User: The target is a plasmid stabilization protein from Cytophagales, and the binder is an antibody Fv.
Target sequence, possibly one domain of the protein: MKIQSHGSFERDLKKLPDAVLDEIEKIYVAIEEAQSLNDLTYSVRKMEGNKKLKAFRLRLGENSDYRIGFYLEGDTVVLSRILNRKDIYKKFPPKK
Starting design, heavy and light chains, each numbered sequentially: VH: QVQLVQSGAEVKKPGSSVKVSCKASGGFISDGIVSWVRQAPGQGLEWMGGIDLLYGTTNYAQKFQGRVTITADESTSTAYMELSSLRSEDTAVYYCARMLKVLPYFNFWGQGTLVTVSS VL: DIQMTQSPSSLSASVGDRVTITCRASQSIDDYLNWYQQKPGKAPKLLIYAAYRLKSGVPSRFSGSGSGTDFTLTISSLQPEDFATYYCQQSYSTPWTFGQGTKVEIK

Here is the predicted structure of the unmutated complex.
């Protein structure tokens, strides 16, 4: 699958511990190699909300406190937010 | 797990060309940039140019514009840098290095390739 | 193009000394400033990114500061293994540019 990112994702990255940033490279490789979300070894869950925009969250690693909020648009994963567990549920997806 | 492995050292004559390869053992990442950075003996680091792996677009430092060509082959996960019209002052170690666009730093470097230009 | 000017070009210091290296950009680069360490015969190693963020595995005696045009790398207590050349690099806009380097020698 292809990858794109929102500016909000880049801004969130600046606030994260370096160990989390090290995991980002592995997640990028995993997404690029995957043909669908089911190919990922990471825990992925669909978020409720806008049915037209398929929003998901990914747990960065086993027992990680961090989540990536993303959209699936065709074959492209669009990274939107990376936040701790508590904040991802509050802030992603944005309410309309 | 990502390693950048470069081709071996080369000795070249003035006026010839050199093509250095850089293979990514963990594959390329589409949201990444591969750059080439050189270092002449006893000198600093000099960015030569890079290739955006998603769009295939290149950007070159003005000093090398017209002499350098950077390409990538996604099927082999290999980037290439070709420098033409070699001069003795092109004697240097040539590094490939990679960054993600969202993490703009060179965290992964190849081992370097010594290119010696002598008559 | 954004020029990066390091100071000093070289310095000698004793083990335990506090070492300060400065880097100046020819225009504002916000916090898009990285520091690398290079030992002879080796590829550069990332120490600090985003002006002040310490890369994992880098000793805490290294720190970075600054934003805009003026940046500093500090080694709080110099160790024998810190003998190396240090480079700043801007990642604000292409072409990416490096400072000319600062060689740190242990007395």
Every structure and every verdict on binding here comes from computer prediction, and none has been measured. Round one makes two edits in the heavy chain: S30D in CDR-H1 and L100R in CDR-H3. Is the S30D plus L100R variant worth synthesizing if my goal is tighter binding?

Model: No, it is predicted to bind worse, so the starting design remains the working design. Heavy S30 hydrogen-bonds to target E32, and heavy L100 packs against target E25 and Y28. With both edits in place, neither new side chain is placed with confidence. An acid at heavy 30 would probably sit poorly beside the acidic E32, but the two edits came together, so the loss can't be pinned on either.

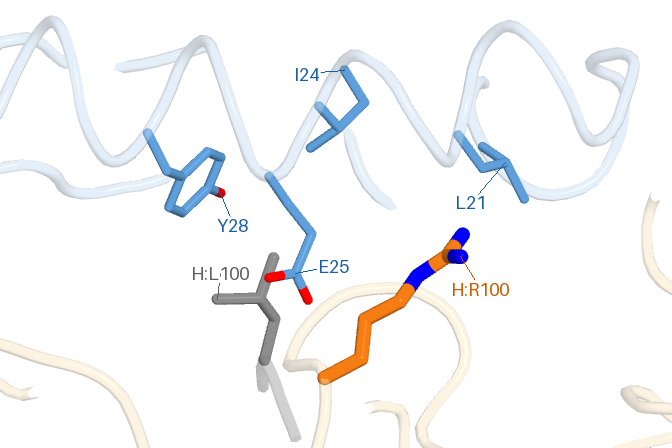
Heavy L100R laid onto the earlier design's pose, with the old side chain gray, the new one orange and target L21, I24, E25 and Y28 blue. In every panel, a dashed line is a polar contact in that particular model; the text follows the consensus of the predictions, so the two can differ.

User: Next come I29V in heavy CDR-H1 and V102P in heavy CDR-H3. How would you characterise the impact of this pair on the bound state?

Model: The bound state is predicted to be strongly stabilised, and both edits carry forward into the working design. Heavy I29 touched target Y28 and V29; its valine replacement keeps only Y28. Heavy V102 packed on target L13 alone, while P102 reaches F9, E10 and L13. Elsewhere, heavy D31 now packs on target Q4, heavy L54 packs on K2, and heavy E74 forms a salt bridge with K2. The wider nonpolar contact at P102 may well help, though this round doesn't separate the two edits.

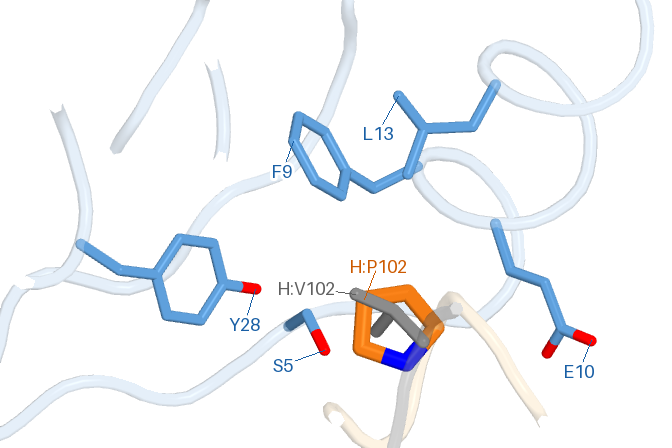
Heavy V102P beside target S5, F9, E10, L13 and Y28.

User: On that working design, L103K changes heavy CDR-H3 and R53G changes light CDR-L2. What verdict would you give the pair for binding the target?

Model: Unfavourable; binding is predicted to drop sharply, and the working design stands. Heavy L103 packs on target L13 and L21, and light R53 uses its side chain to hydrogen-bond to the backbone of K14 and L16. Neither replacement has a confidently modelled position. Lysine brings charge to a nonpolar spot, and glycine has no side chain to make R53's bonds, so either edit could plausibly hurt.

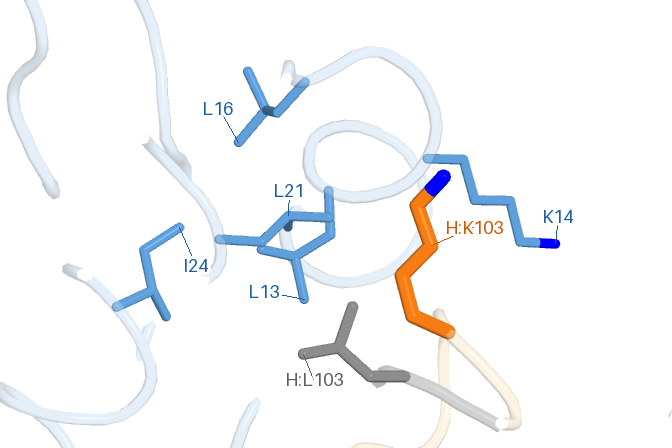
Heavy L103K beside target L13, K14, L16, L21 and I24.

User: Now a single edit, F28Y, in heavy CDR-H1. Does it leave the target bound more firmly than the working design does?

Model: No, less firmly, according to the prediction, so F28 stays. The position itself offers little explanation: phenylalanine and tyrosine both make only slight contact with target E32. The modelled differences lie elsewhere. Heavy L54 loses its packing on target K2 and Q4, and light Y32 loses a hydrogen bond to E10. Why one added hydroxyl should go with those losses isn't clear from the contacts.

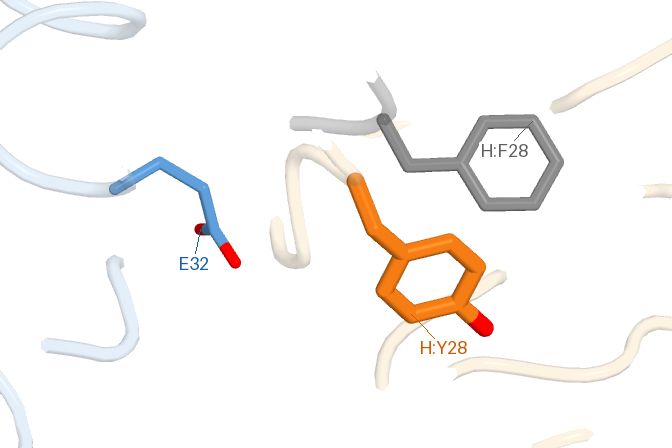
Heavy F28Y beside target E32.

User: The next round puts valine back at heavy 102, P102V, and adds K55R in light CDR-L2. Is this variant worth synthesizing for tighter binding?

Model: Probably not; it is predicted to bind far worse, and the working design keeps P102 and K55. V102 still packs on target F9, E10 and L13, as the proline does. Light R55 keeps the salt bridges to D18 and D22 but loses K55's packing on D18. Farther off, heavy D31 no longer packs on Q4, nor heavy L54 on K2. These changes look too modest to account for so large a drop, and the round alone doesn't say which edit is responsible.

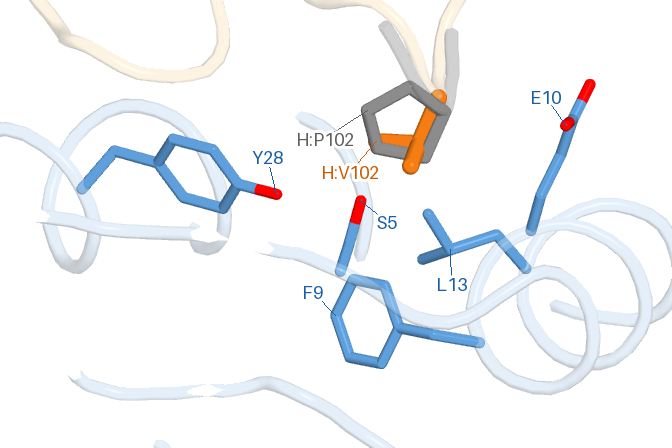
Heavy P102V beside target S5, F9, E10, L13 and Y28.

User: Then D31M in heavy CDR-H1 with R98H in heavy CDR-H3. How would you characterise their impact on the bound state?

Model: The bound state is predicted to be strongly destabilised, and the edits are dropped. Heavy D31 hydrogen-bonds to target S5 and Y28 and packs on I3, Q4 and Y28. Methionine keeps the packing on I3 and Y28 but not the hydrogen bonds. Heavy R98 has a salt bridge with target E25, whereas H98 has no lasting contact with the target. Lost polar and charged partners are a reasonable explanation, shared between two edits that can't be told apart.

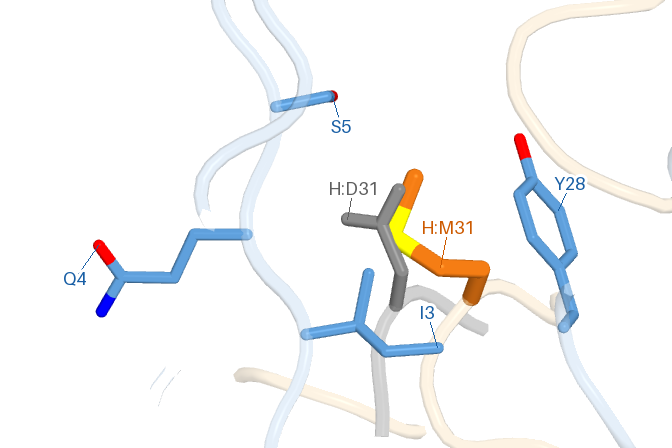
Heavy D31M beside target I3, Q4, S5 and Y28.

User: Two edits in light CDR-L2 follow, R53S and K55R. What verdict would you give them?

Model: Unfavourable; predicted binding goes down, and the working design is unchanged. R55 holds everything K55 had: salt bridges with target D18 and D22, and packing on D18. S53, by contrast, has no stable contact, so R53's hydrogen bonds to the backbone of K14 and L16 are gone. The contacts point towards the shorter serine as the weak spot, but this pair alone can't prove it.

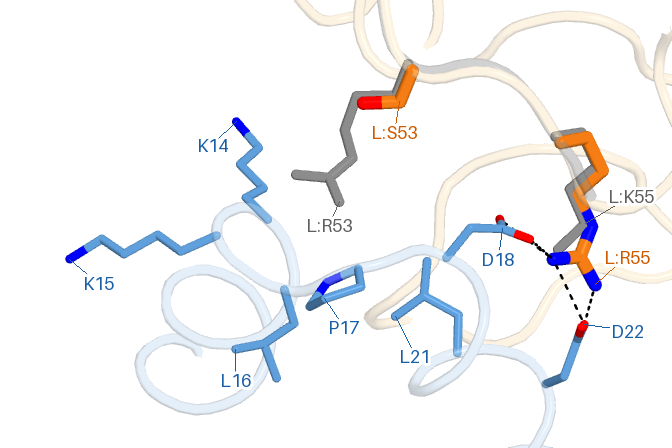
Light R53S and K55R beside target K14, K15, L16, P17, D18, L21 and D22.

User: In light CDR-L1, Y32F removes just a hydroxyl. Does that variant hold the target more firmly than the working design?

Model: No, far less firmly, as modelled, and Y32 stays. The tyrosine hydrogen-bonds to target E10 and K14 and also packs on K14. Phenylalanine keeps the ring but manages only a faint touch on K14. Since this is the only edit, the result suggests that the hydroxyl matters a great deal here, probably because phenylalanine can't replace its hydrogen bonds.

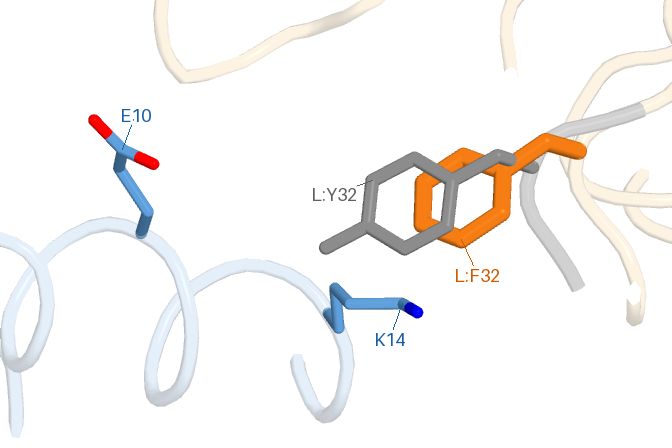
Light Y32F beside target E10 and K14.

User: L54A trims a side chain in heavy CDR-H2. Is it worth synthesizing if I want tighter binding?

Model: No, it is expected to bind worse, so L54 is kept. The leucine packs on target K2 and Q4; the alanine has no steady contact with the target. The nearby salt bridge between heavy E74 and target K2 disappears as well. The simplest inference is that alanine is too small to cover this edge of the target.

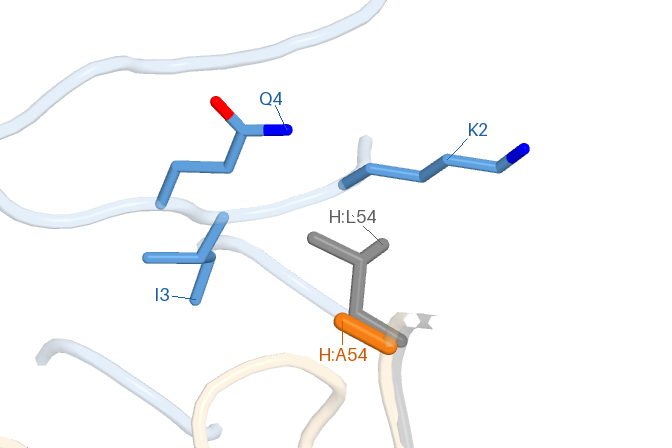
Heavy L54A beside target K2, I3 and Q4.

User: The light chain has its own L54, in CDR-L2, and here the edit is L54N. What does it do to the bound state?

Model: The bound state is predicted to be essentially unaltered, and with no gain to carry forward, the working design keeps leucine. Both leucine and asparagine merely graze target D18. With so little contact to lose, swapping a nonpolar side chain for a polar one probably has little effect.

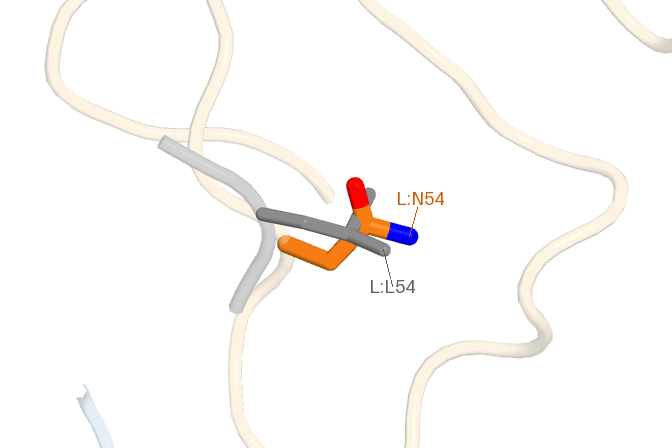
Light L54N, with no target residue close enough to be drawn.

User: Next, Y55L in heavy CDR-H2 is combined with S56E in light CDR-L2. Your verdict for binding?

Model: Unfavourable; binding is predicted to fall steeply, and neither edit is kept. Heavy Y55 hydrogen-bonds to target Q4, and L55 has no steady contact there. Light S56 hydrogen-bonds through its backbone to target D18; E56 instead packs on D22, another acid. Heavy R98 also loses its salt bridge with E25, while heavy L103 gains packing on I24. Putting like charges together at E56 is a likely cost, but the loss of Y55 may matter too.

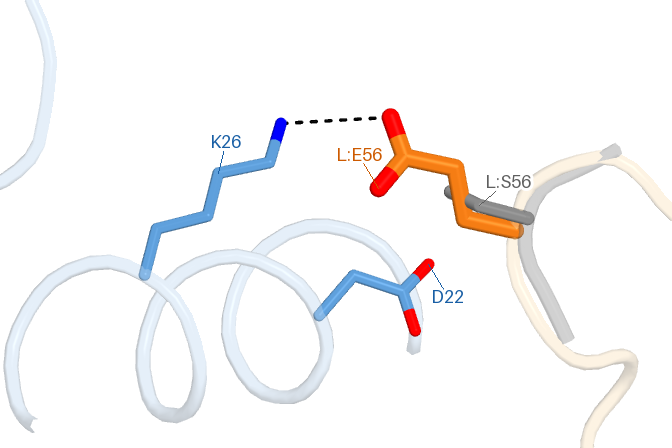
Light S56E beside target D22 and K26, with the old binder laid onto the new pose.

User: Back to heavy CDR-H3 for P102N, on its own. Does it leave the target bound more firmly than the working design does?

Model: No, the prediction is much less firmly, so P102 remains. The proline packs on target F9, E10 and L13, while N102 can't be placed with confidence. A polar amide is probably a poor match for F9 and L13, which are both nonpolar.

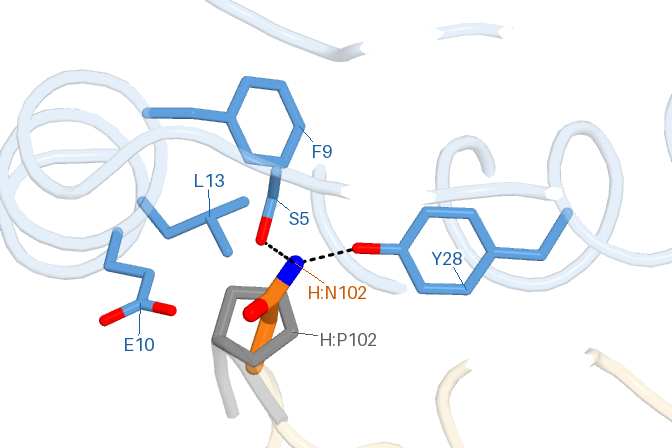
Heavy P102N beside target S5, F9, E10, L13 and Y28.

User: Light Y32 comes up again, this time as Y32L. Is that variant worth making for tighter binding?

Model: Probably not; it is predicted to bind far worse, and the tyrosine stays. Y32's hydrogen bonds to target E10 and K14, and its packing on K14, have no confidently modelled counterpart with leucine. As with Y32F, the replacement is nonpolar and can't form those side-chain hydrogen bonds, which is the likeliest common thread.

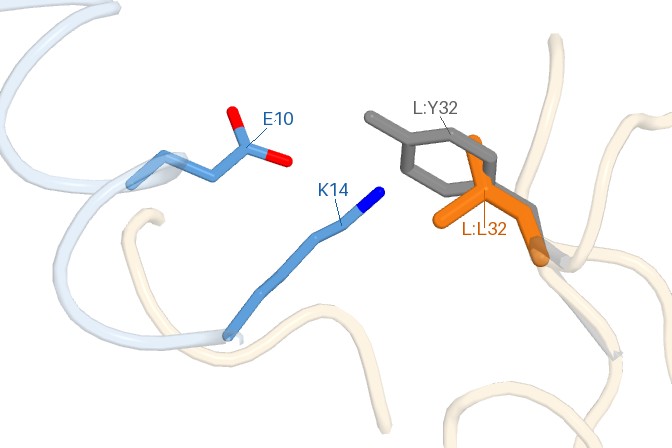
Light Y32L laid onto the earlier design's pose, beside target E10 and K14.

User: Two heavy-chain edits now: V29L in CDR-H1 and L100Y in CDR-H3. How would you characterise their impact on the bound state?

Model: The bound state is predicted to be destabilised, and the working design carries on without them. Y100 actually gains contacts, packing on target Y28, V29 and E32 and hydrogen-bonding to E32, though it gives up L100's packing on E25. Meanwhile L29 loses heavy V29's hold on Y28, and heavy D31 loses both its hydrogen bond and its packing there. The new contacts evidently don't make up for the losses in the model, but which edit is to blame stays open.

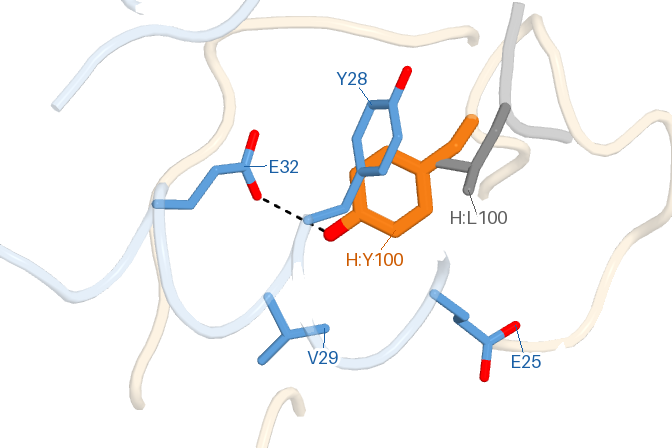
Heavy L100Y beside target E25, Y28, V29 and E32.

User: D31V in light CDR-L1 replaces an acid with a nonpolar side chain. What verdict does it get?

Model: Unfavourable; predicted binding goes down by a large margin, and D31 stays. The aspartate forms a salt bridge with target K14, and V31 has no confident placement. As the only edit in the round, it makes a fairly clear case: valine has no charge to offer the lysine.

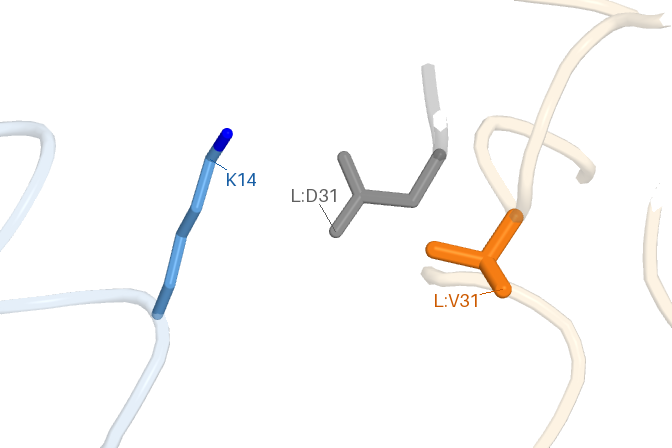
Light D31V beside target K14.

User: Y55N in heavy CDR-H2 is then paired with R98L in heavy CDR-H3. Is the target held more firmly than by the working design?

Model: No, far less firmly by prediction, and both original residues are retained. Heavy Y55's hydrogen bond to target Q4 and heavy R98's salt bridge with E25 both vanish, with no steady contact from either replacement. Heavy P102 picks up packing on Y28, but heavy L103 loses its packing on L13. An uncharged leucine can't pair with E25, which probably contributes, though N55 may share the blame.

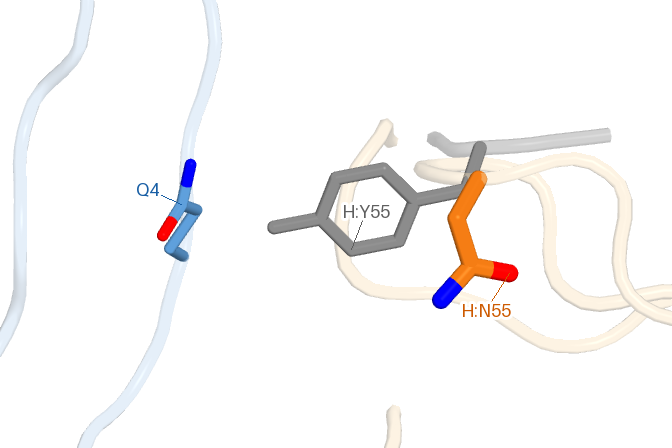
Heavy Y55N beside target Q4.

User: The next pair is F28D in heavy CDR-H1 and R53W in light CDR-L2. Worth synthesizing for tighter binding?

Model: No, it is predicted to bind far worse, so F28 and R53 stay. Neither D28 nor W53 is placed with confidence. F28 only brushed target E32, but an aspartate there would bring negative charge near another acid. R53 supplied hydrogen bonds to the backbone of K14 and L16, which tryptophan is less suited to replace. Either change could be costly, and the round doesn't separate them.

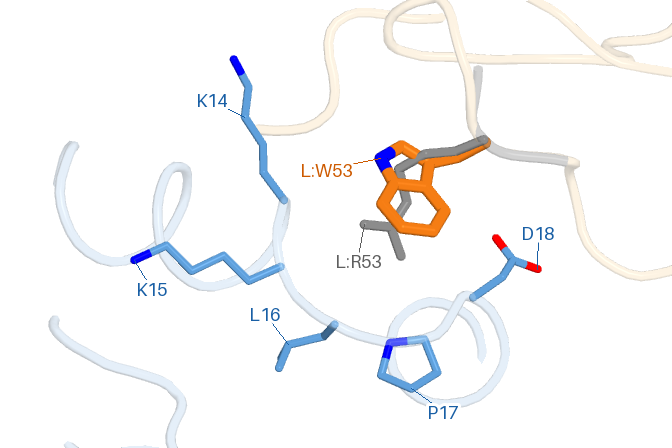
Light R53W laid onto the earlier design's pose, beside target K14, K15, L16, P17 and D18.

User: K55R in light CDR-L2 returns, now with no companion. How would you characterise its impact on the bound state?

Model: The bound state is predicted to be stabilised, a plain gain, and R55 enters the working design. Like K55, R55 makes salt bridges with target D18 and D22, although the packing on D18 is no longer seen. Arginine keeps the needed positive charge, but the contacts don't show why it should beat lysine. The result also sheds light on two earlier rounds: since K55R helps alone, P102V and R53S are the likely causes of the losses seen when each was paired with it.

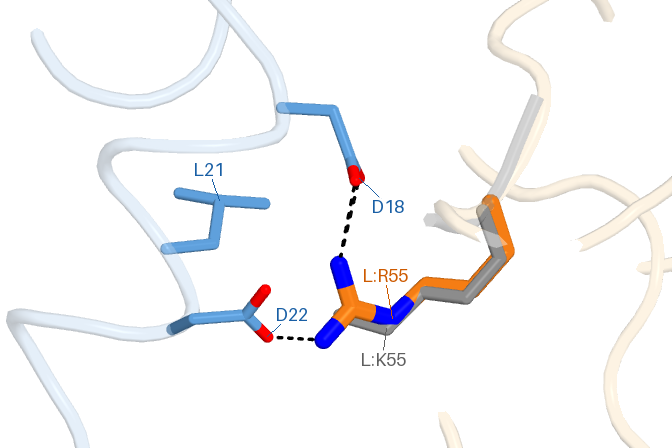
Light K55R beside target D18, L21 and D22.

User: Which design comes out best overall, then?

Model: The working design as it now stands, with heavy I29V, heavy V102P and light K55R. It is predicted to bind far better than the start, with moderate confidence in the modelled interface.
Final design, heavy and light chains: VH: QVQLVQSGAEVKKPGSSVKVSCKASGGFVSDGIVSWVRQAPGQGLEWMGGIDLLYGTTNYAQKFQGRVTITADESTSTAYMELSSLRSEDTAVYYCARMLKPLPYFNFWGQGTLVTVSS VL: DIQMTQSPSSLSASVGDRVTITCRASQSIDDYLNWYQQKPGKAPKLLIYAAYRLRSGVPSRFSGSGSGTDFTLTISSLQPEDFATYYCQQSYSTPWTFGQGTKVEIK

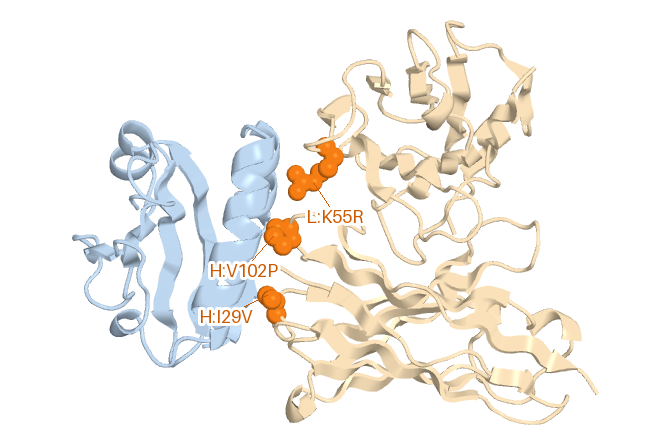
The whole final complex, with the target pale blue, the binder pale orange and the side chains that differ from the start shown as orange spheres.

User: What does this target want from a binder?

Model: The predictions favor matching each patch of the target with its own chemistry. Around target F9 and L13, they favor proline at heavy 102: asparagine fares far worse alone, and valine does so beside an otherwise helpful edit. Leucine at heavy 103 suits L13 and L21, and lysine looks like a poor substitute, though it was tested only in a pair.

Target K14 calls for an acid at light 31 and a tyrosine, hydroxyl included, at light 32; both lessons rest on single edits. Target D18 and D22 favor a positive charge at light 55, with arginine ahead of lysine. Next to it, arginine at light 53 reaches the backbone of K14 and L16, and glycine, serine and tryptophan all accompany losses.

On the heavy chain, leucine at 54 covers K2 and Q4 better than alanine. D31, Y55 and R98 appear to matter for their polar or charged contacts, with R98 facing E25, but their replacements were only tested in pairs. The same doubt covers leucine at 100 and the small nonpolar residue at 29. Phenylalanine at 28 is preferred to tyrosine for reasons the contacts don't reveal, while light 54 seems free to vary.

What to avoid is extra negative charge near target D22 or E32, a caution drawn from paired edits, and polar or charged side chains against the nonpolar patch. New contacts alone are no guarantee either: L100Y gained several in a variant still predicted to bind worse.